The starting design is a nanobody (VHH) that sits against helices and loops of a bacterial protein, PTS sugar transporter subunit IIB. Its structures and those of its variants are computer models, and every effect on binding is predicted by scoring the modelled interface, with nothing measured.

Target sequence: MKILAVCGFGVGSSMILKMSIDKVLKEMGIDAEVNNTDINDARGTECDVIFTSPELQQELQGTVGVPVYPVKKYMDLAEVKDAIQKYLNNK

Starting nanobody: QVQLQESGGGLVQAGGSLRLSCAASGYTGTFDMMAWYRQAPGKEREFVAAITRGGEIDYADSVKGRFTISRDNAKNTVYLQMNSLKPEDTAVYYCAAYTLVGTLLARYWGQGTQVTVSS

A model of the two together, with the target as the first chain:
Amino acid sequence: MKILAVCGFGVGSSMILKMSIDKVLKEMGIDAEVNNTDINDARGTECDVIFTSPELQQELQGTVGVPVYPVKKYMDLAEVKDAIQKYLNNK
Amino acid sequence: QVQLQESGGGLVQAGGSLRLSCAASGYTGTFDMMAWYRQAPGKEREFVAAITRGGEIDYADSVKGRFTISRDNAKNTVYLQMNSLKPEDTAVYYCAAYTLVGTLLARYWGQGTQVTVSS
Repeated sequence: MKILAVCGFGVGSSMILKMSIDKVLKEMGIDAEVNNTDINDARGTECDVIFTSPELQQELQGTVGVPVYPVKKYMDLAEVKDAIQKYLNNK
Repeated sequence: QVQLQESGGGLVQAGGSLRLSCAASGYTGTFDMMAWYRQAPGKEREFVAAITRGGEIDYADSVKGRFTISRDNAKNTVYLQMNSLKPEDTAVYYCAAYTLVGTLLARYWGQGTQVTVSS
């Protein structure tokens, strides 16, 4: 499973969302490849699912061939876990 | 109580170099990520560079190739080597450190150190 974290504004490093996803996956016992990128490179990056801000979700949805899930608070592991669980329940 | 203290700021001529340091106290673990942000007068605080515990690094485009971030995990200390400084690099530079507290990835801020680059 390849997860892509897309960050672009308001949160500093794109690595914050990636790090939160890594920690949630470790807690859930799920082995996955997690990468981060900016919105310009997101469309050309191979992945199974994208997690990003609500604003960037609106920009990416319909332009990529994979599900795009929003996360409002990148540092809230409970919200990140809920987003990952939604993807897992719908795949 | 986690406290972060920056040092190494100052006044420097354009083209010069500075090395910033940030040391943590009141924390016995190793932070998951340490970072530098900066804030110029009248602007929002912006990302500069970050380094994870595992050594993954990210830079803002405006500093890439000129700034180098590094860390000493055993000392919970992060460094920023700033070369080829420009007047637009003038800002208060803030250290940040990240670790898990409960279900939140907590962020701690330093008090900032002034960097002034003159023409």

Numbering runs sequentially along each chain, not by an antibody scheme, and residues belong to the binder unless marked as the target's. In CDR3, Y98, L100, L104, L105 and R107 together cover target I16, M19 and M75 to L77, while the backbones of T103 and L105 hydrogen-bond to those of target L77 and M75. In CDR1, M33 rests on target M19 and D32 forms a salt bridge with target K23. In CDR2, E56 pairs with target K18, and D58 hydrogen-bonds to target S13 beside target M15. Framework F47 lies against target G12 and S13.

The first mutation, D58→A, is predicted to be tolerated, scoring about level with the start. Alanine gives up the hydrogen bond to target S13 but touches target V11 and M15, and M33 also reaches that methionine. Nonpolar contact may make up for the lost polar one. The starting design remains the incumbent, the best so far and the parent of the next design.

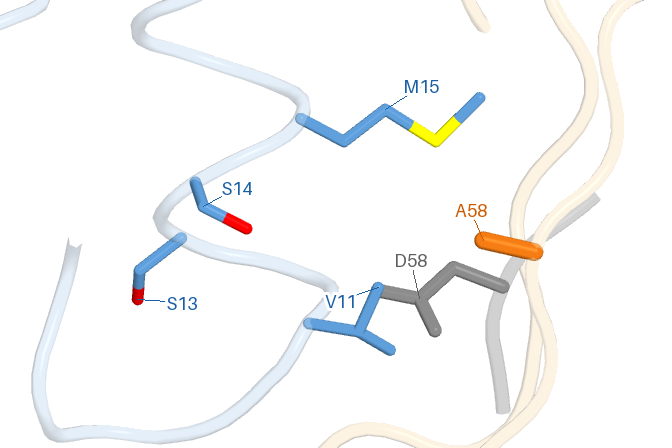
D58→A beside target V11, S13, S14 and M15, with the old side chain gray, the new one orange and target residues blue. Throughout, dashed lines are the polar contacts of just the one model drawn; the discussion ignores those that don't recur across predictions.

Combining D32→E with D58→Q gives a design that is inferior by the score. Both side chains grow longer, one where aspartate meets target K23 and the other where it meets target S13 and M15. The variant cannot be placed reliably, and neither mutation can be singled out as the cause.

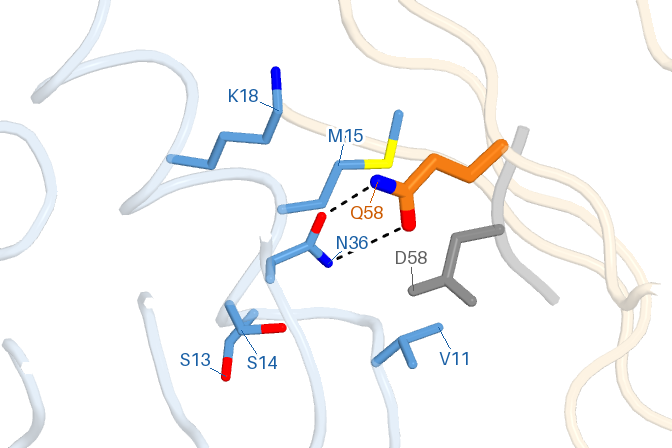
D58→Q among target V11, S13, S14, M15, K18 and N36.

T52→W is predicted to be severely damaging. Threonine in this CDR2 position only grazes target M15, and the tryptophan variant has no dependable binding geometry. A plausible reading is that there is too little room for an indole ring: light contact need not mean empty space.

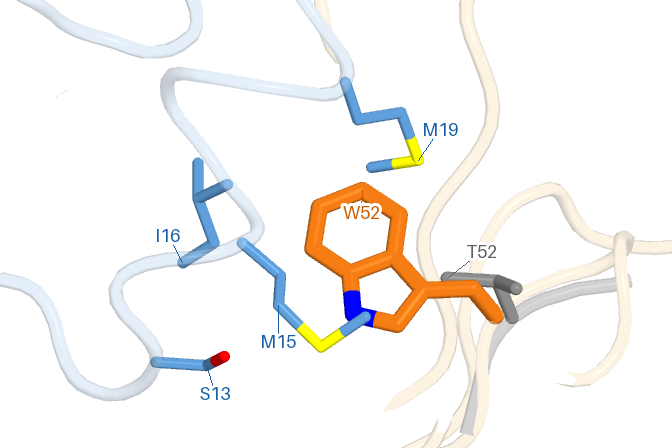
T52→W laid onto the incumbent's pose, with target S13, M15, I16 and M19.

With D58→V and L105→F together, the design is superior by the score. Valine exchanges the hydrogen bond to target S13 for contact with target V11. Phenylalanine keeps leucine's hold on target M19 and M75, including the backbone hydrogen bond, and extends to target S20, K23 and L77. The gain comes although R107 leaves target M75 and R53 approaches the like charge of target K23. Both mutations pass into the new incumbent.

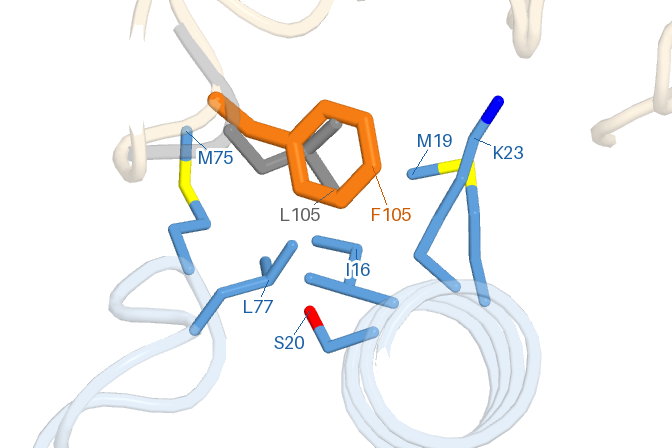
L105→F amid target I16, M19, S20, K23, M75 and L77.

On this background, D32→E alone is predicted to be damaging. Glutamate preserves the salt bridge and also lies against target K23, while F105 loses touch with that lysine. The longer acid may compete with the ring in this arrangement. Aspartate stays.

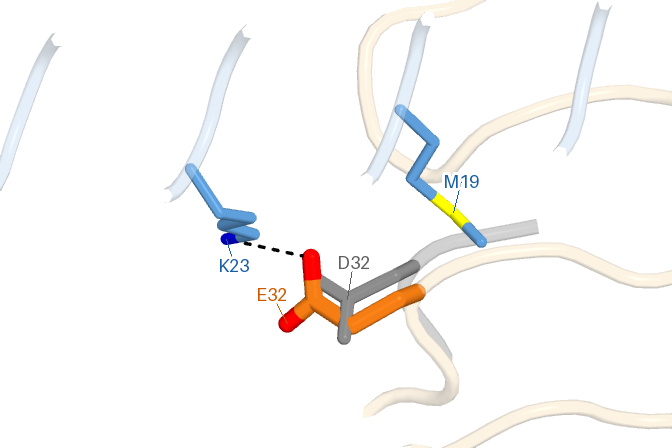
D32→E near target M19 and K23.

The reversal F105→L is inferior by the score. Leucine retains target M19, K23 and M75 but falls short of target S20 and L77, and the return of R107 to target M75 does not compensate. Because V58 is unchanged, this comparison isolates a benefit of phenylalanine, probably its broader coverage of the surface.

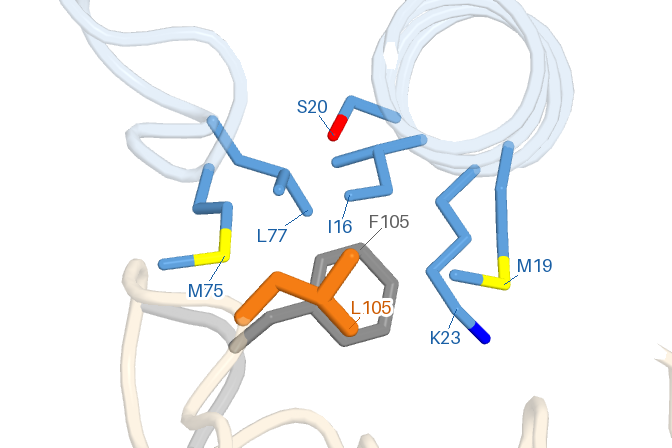
F105→L with target I16, M19, S20, K23, M75 and L77.

D32→A yields a design far inferior to the incumbent by the score. Alanine removes the carboxylate that pairs with target K23, and modelling finds no convincing placement for the variant. The charge pair seems important to this incumbent, perhaps because the positive R53 also lies near the lysine.

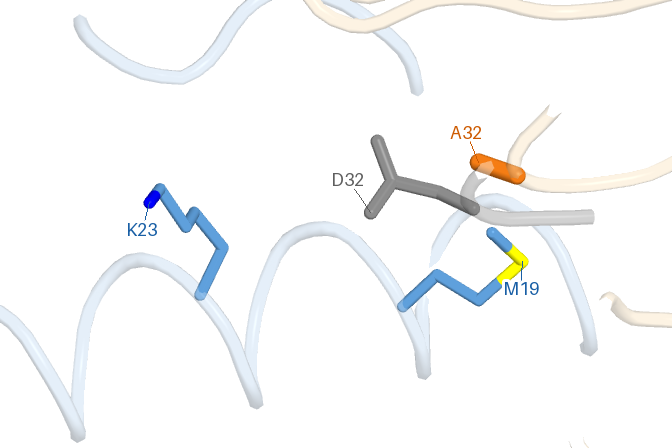
D32→A beside target M19 and K23.

The pair V58→D and L100→F is predicted to be advantageous. Aspartate recovers the hydrogen bond to target S13, and phenylalanine spans target M19, K23 and L77, where leucine meets only the last. The nanobody shifts, bringing M33 and F105 onto target I16 and R107 onto target M75, while the D32 salt bridge and the T103 backbone hydrogen bond are lost and R53 moves clear of target K23. The two contributions cannot be separated, and both mutations are carried forward.

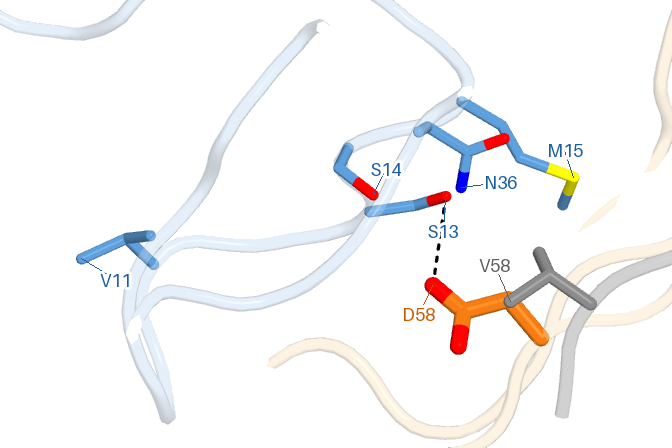
V58→D with target V11, S13, S14, M15 and N36.

Y98→M is inferior by the score. Tyrosine bridges target I16 and M75, whereas methionine reaches only the isoleucine. F105 also loses target S20 and L77, although CDR3 gains backbone hydrogen bonding. The rigid ring may organize this patch better than a flexible chain can, and tyrosine is kept.

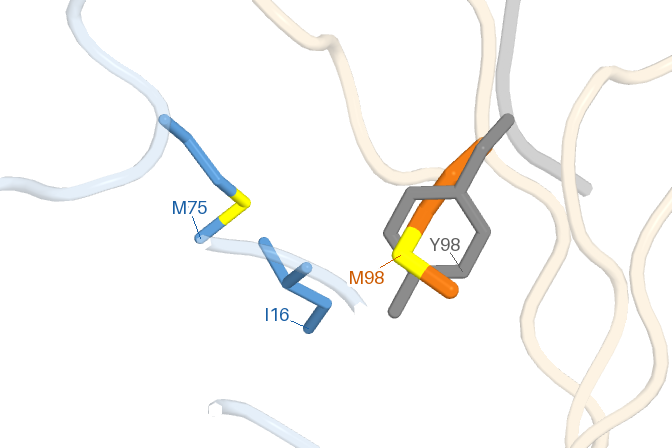
Y98→M next to target I16 and M75.

Together, D58→M and R107→L are predicted to be strongly damaging. They replace the acid that bonds to target S13 and the arginine that leans on target M75 with nonpolar side chains. Without a trustworthy model of the complex, the loss cannot be traced to either site.

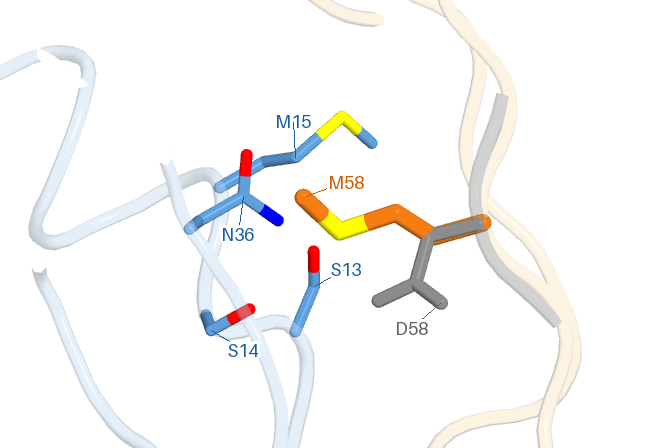
D58→M superimposed on the incumbent's pose, with target S13, S14, M15 and N36.

A design carrying A50→V and R107→W is far inferior by the score. In the incumbent, A50 only brushes target M15 and R107 rests on target M75. Added bulk at either place could disturb the fit, but the variant's placement is too uncertain to show it.

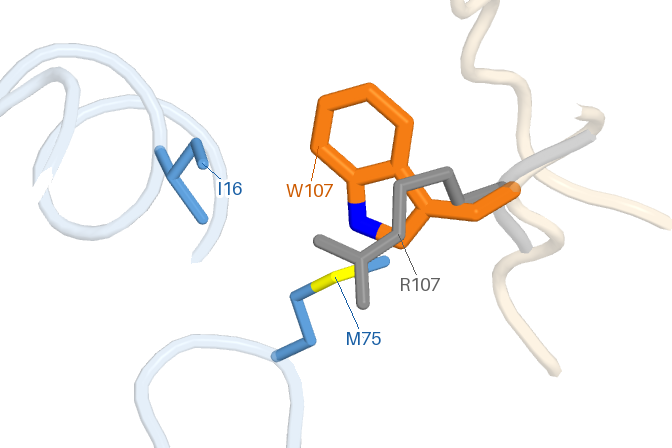
R107→W laid onto the incumbent's pose, near target I16 and M75.

D32→E, now made with F100 and D58 present, is predicted to be advantageous and gives the new incumbent. Either acid merely skims target M19, so local contacts do not explain the gain. Elsewhere, M33 moves from target I16 to target S13, T52 meets target M19, and D58 bonds to the backbone of target S14, while F100 loses target M19 and F105 loses target S20. The benefit may therefore be indirect. A mutation that scores poorly in one pose can score well in another.

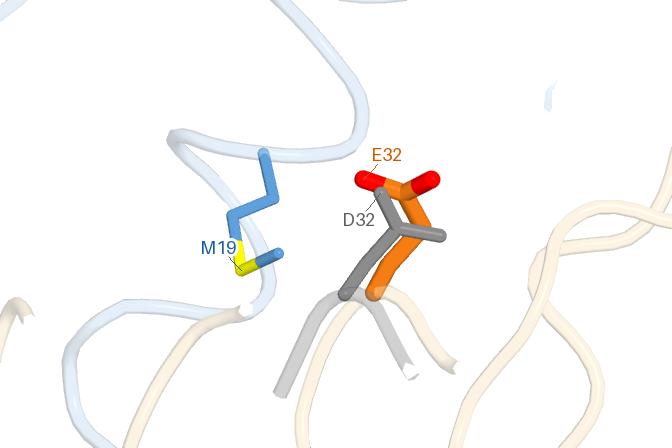
D32→E alongside target M19.

E32→W with R107→M is predicted to do severe damage. The outgoing residues make only glancing contact, with target M19 and M75 respectively, and the variant has no well-defined pose. Such slight contacts do not account for so large a loss, though the removed charges or the bulk of tryptophan might.

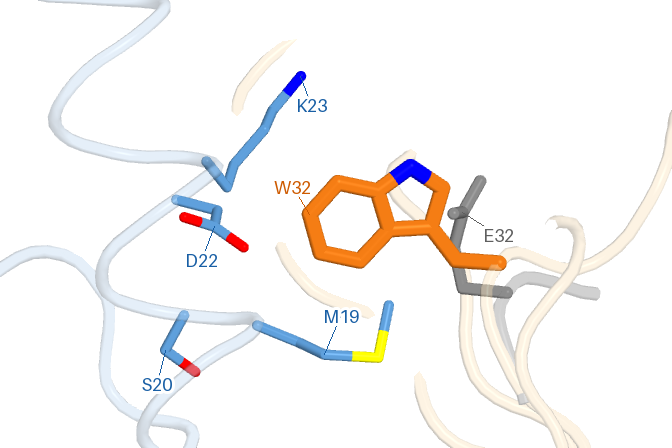
E32→W with target M19, S20, D22 and K23.

The mutation D58→E is predicted to be tolerated, with essentially no change. Glutamate keeps the hydrogen bonds to target S13 and S14, including the one to the latter's backbone, and adds packing against both serines. This loop apparently accepts a carboxylate at either length. The incumbent retains aspartate.

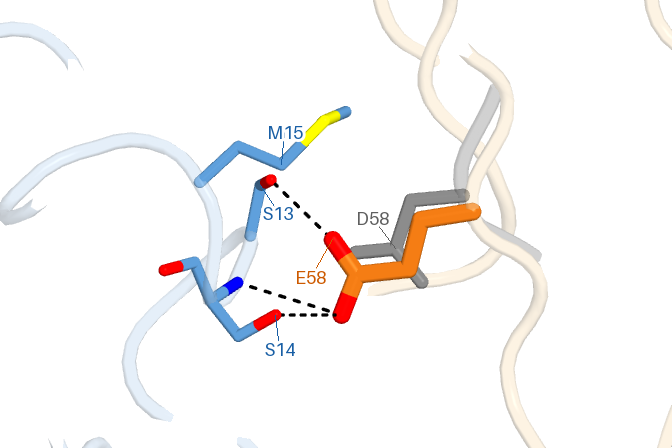
D58→E beside target S13, S14 and M15.

In CDR3, G102→S is inferior by the score. Glycine lies just within reach of target L77, while serine finds no consistent partner. Farther away, M33, Y37 and T52 lose target S13, G12 and M19 respectively, though M33 gains target I16 and F105 gains target L77. Glycine may permit a loop shape that serine disfavors.

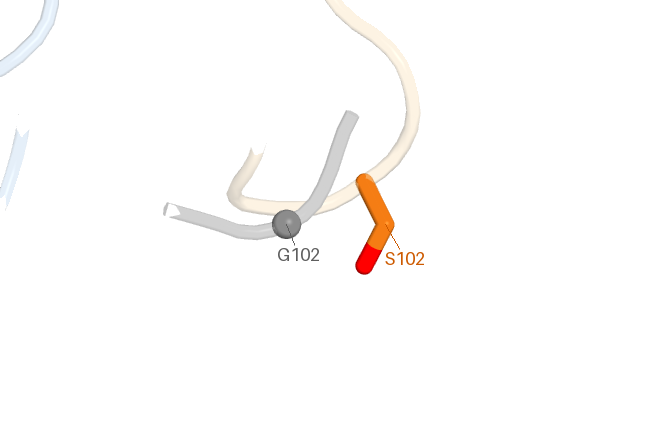
G102→S, with no target residue near enough to be drawn.

I57→K leaves the score about where it is. Both side chains sit at the fringe of target M15, and the only new contact is between M33 and target I16. The position seems peripheral enough to accept a charge, and the incumbent stands.

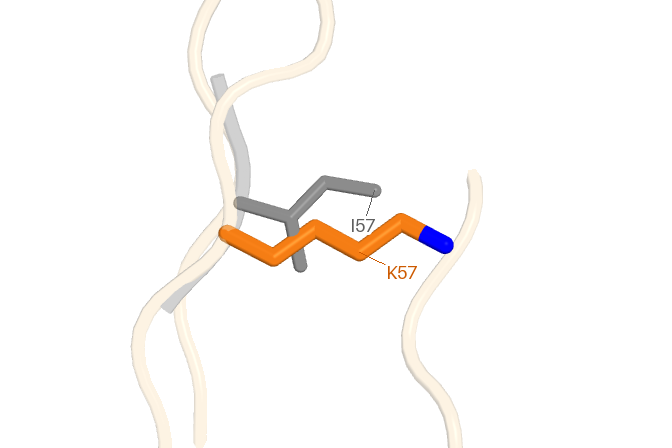
I57→K, with no target residue within drawing distance.

E56→W is predicted to be damaging. Tryptophan keeps glutamate's contact with target M15 and adds target K18 and N36, but M33, Y37 and T52 come away from target S13, G12 and M15. The large ring appears to gain its own contacts at the expense of the wider fit.

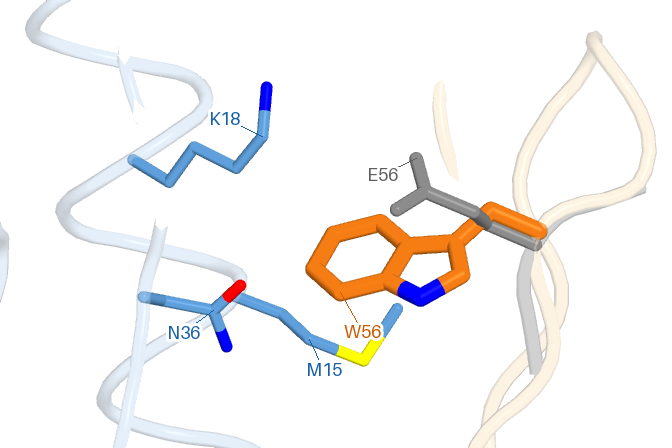
E56→W among target M15, K18 and N36.

Pairing F100→L with F105→W produces a design that is inferior by the score. Leucine still meets target K23 and L77, and tryptophan adds target L77 and a hydrogen bond to target S20. Across the interface, E56 trades target M15 for a salt bridge with target K18, M33 and D58 lose their interactions with target S13, and D61 nears the like charge of target D38. Those distant losses may outweigh the gains, but neither mutation is tested alone.

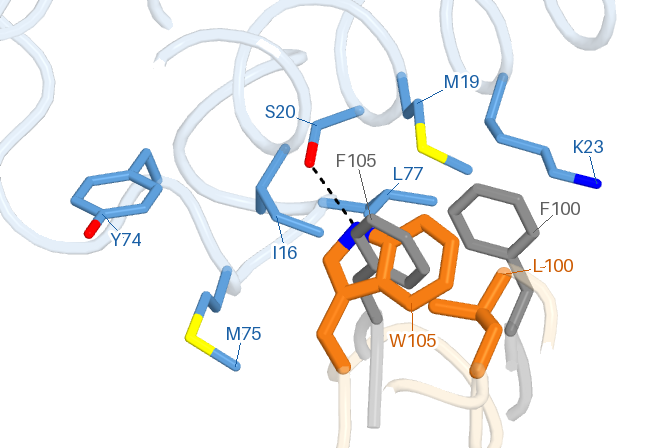
F105→W and F100→L with target I16, M19, S20, K23, M75 and L77.

The best design overall carries D32→E, L100→F and L105→F, with position 58 back at its original aspartate. It is far superior to the start by the score, and its interface is predicted with moderate confidence.

Final sequence: QVQLQESGGGLVQAGGSLRLSCAASGYTGTFEMMAWYRQAPGKEREFVAAITRGGEIDYADSVKGRFTISRDNAKNTVYLQMNSLKPEDTAVYYCAAYTFVGTLFARYWGQGTQVTVSS

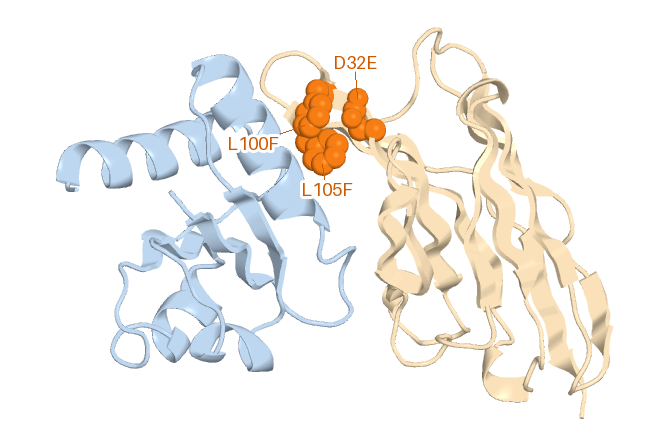
The whole final complex, with the target pale blue, the binder pale orange and the side chains that differ from the start as orange spheres.

The predictions favor a binder that spreads aromatic CDR3 side chains over the largely nonpolar surface of target I16, M19, M75 and L77 and the adjoining target K23. Tyrosine at 98 and phenylalanine at 105 are each supported by a single mutation, while the case for phenylalanine at 100 rests on paired ones. Backbone hydrogen bonds from T103 and F105 fasten this loop to target L77 and M75, and glycine is preferred to serine at 102.

Around target G12 to M15 and on to target M19, the favored fit has M33, Y37, F47, T52 and E56 in contact, with aspartate or glutamate at 58 bonding to the target's serines, although alanine is tolerated there in the starting design. Position 32 does best with an acid, whose preferred length depends on the rest of the interface. The predictions argue against tryptophan at 52 or 56, and for caution in replacing R107, since every design that does so fares much worse, though always alongside another mutation. Above all, they favor side chains whose added reach leaves the CDR3 patch and the target's serine loop engaged together.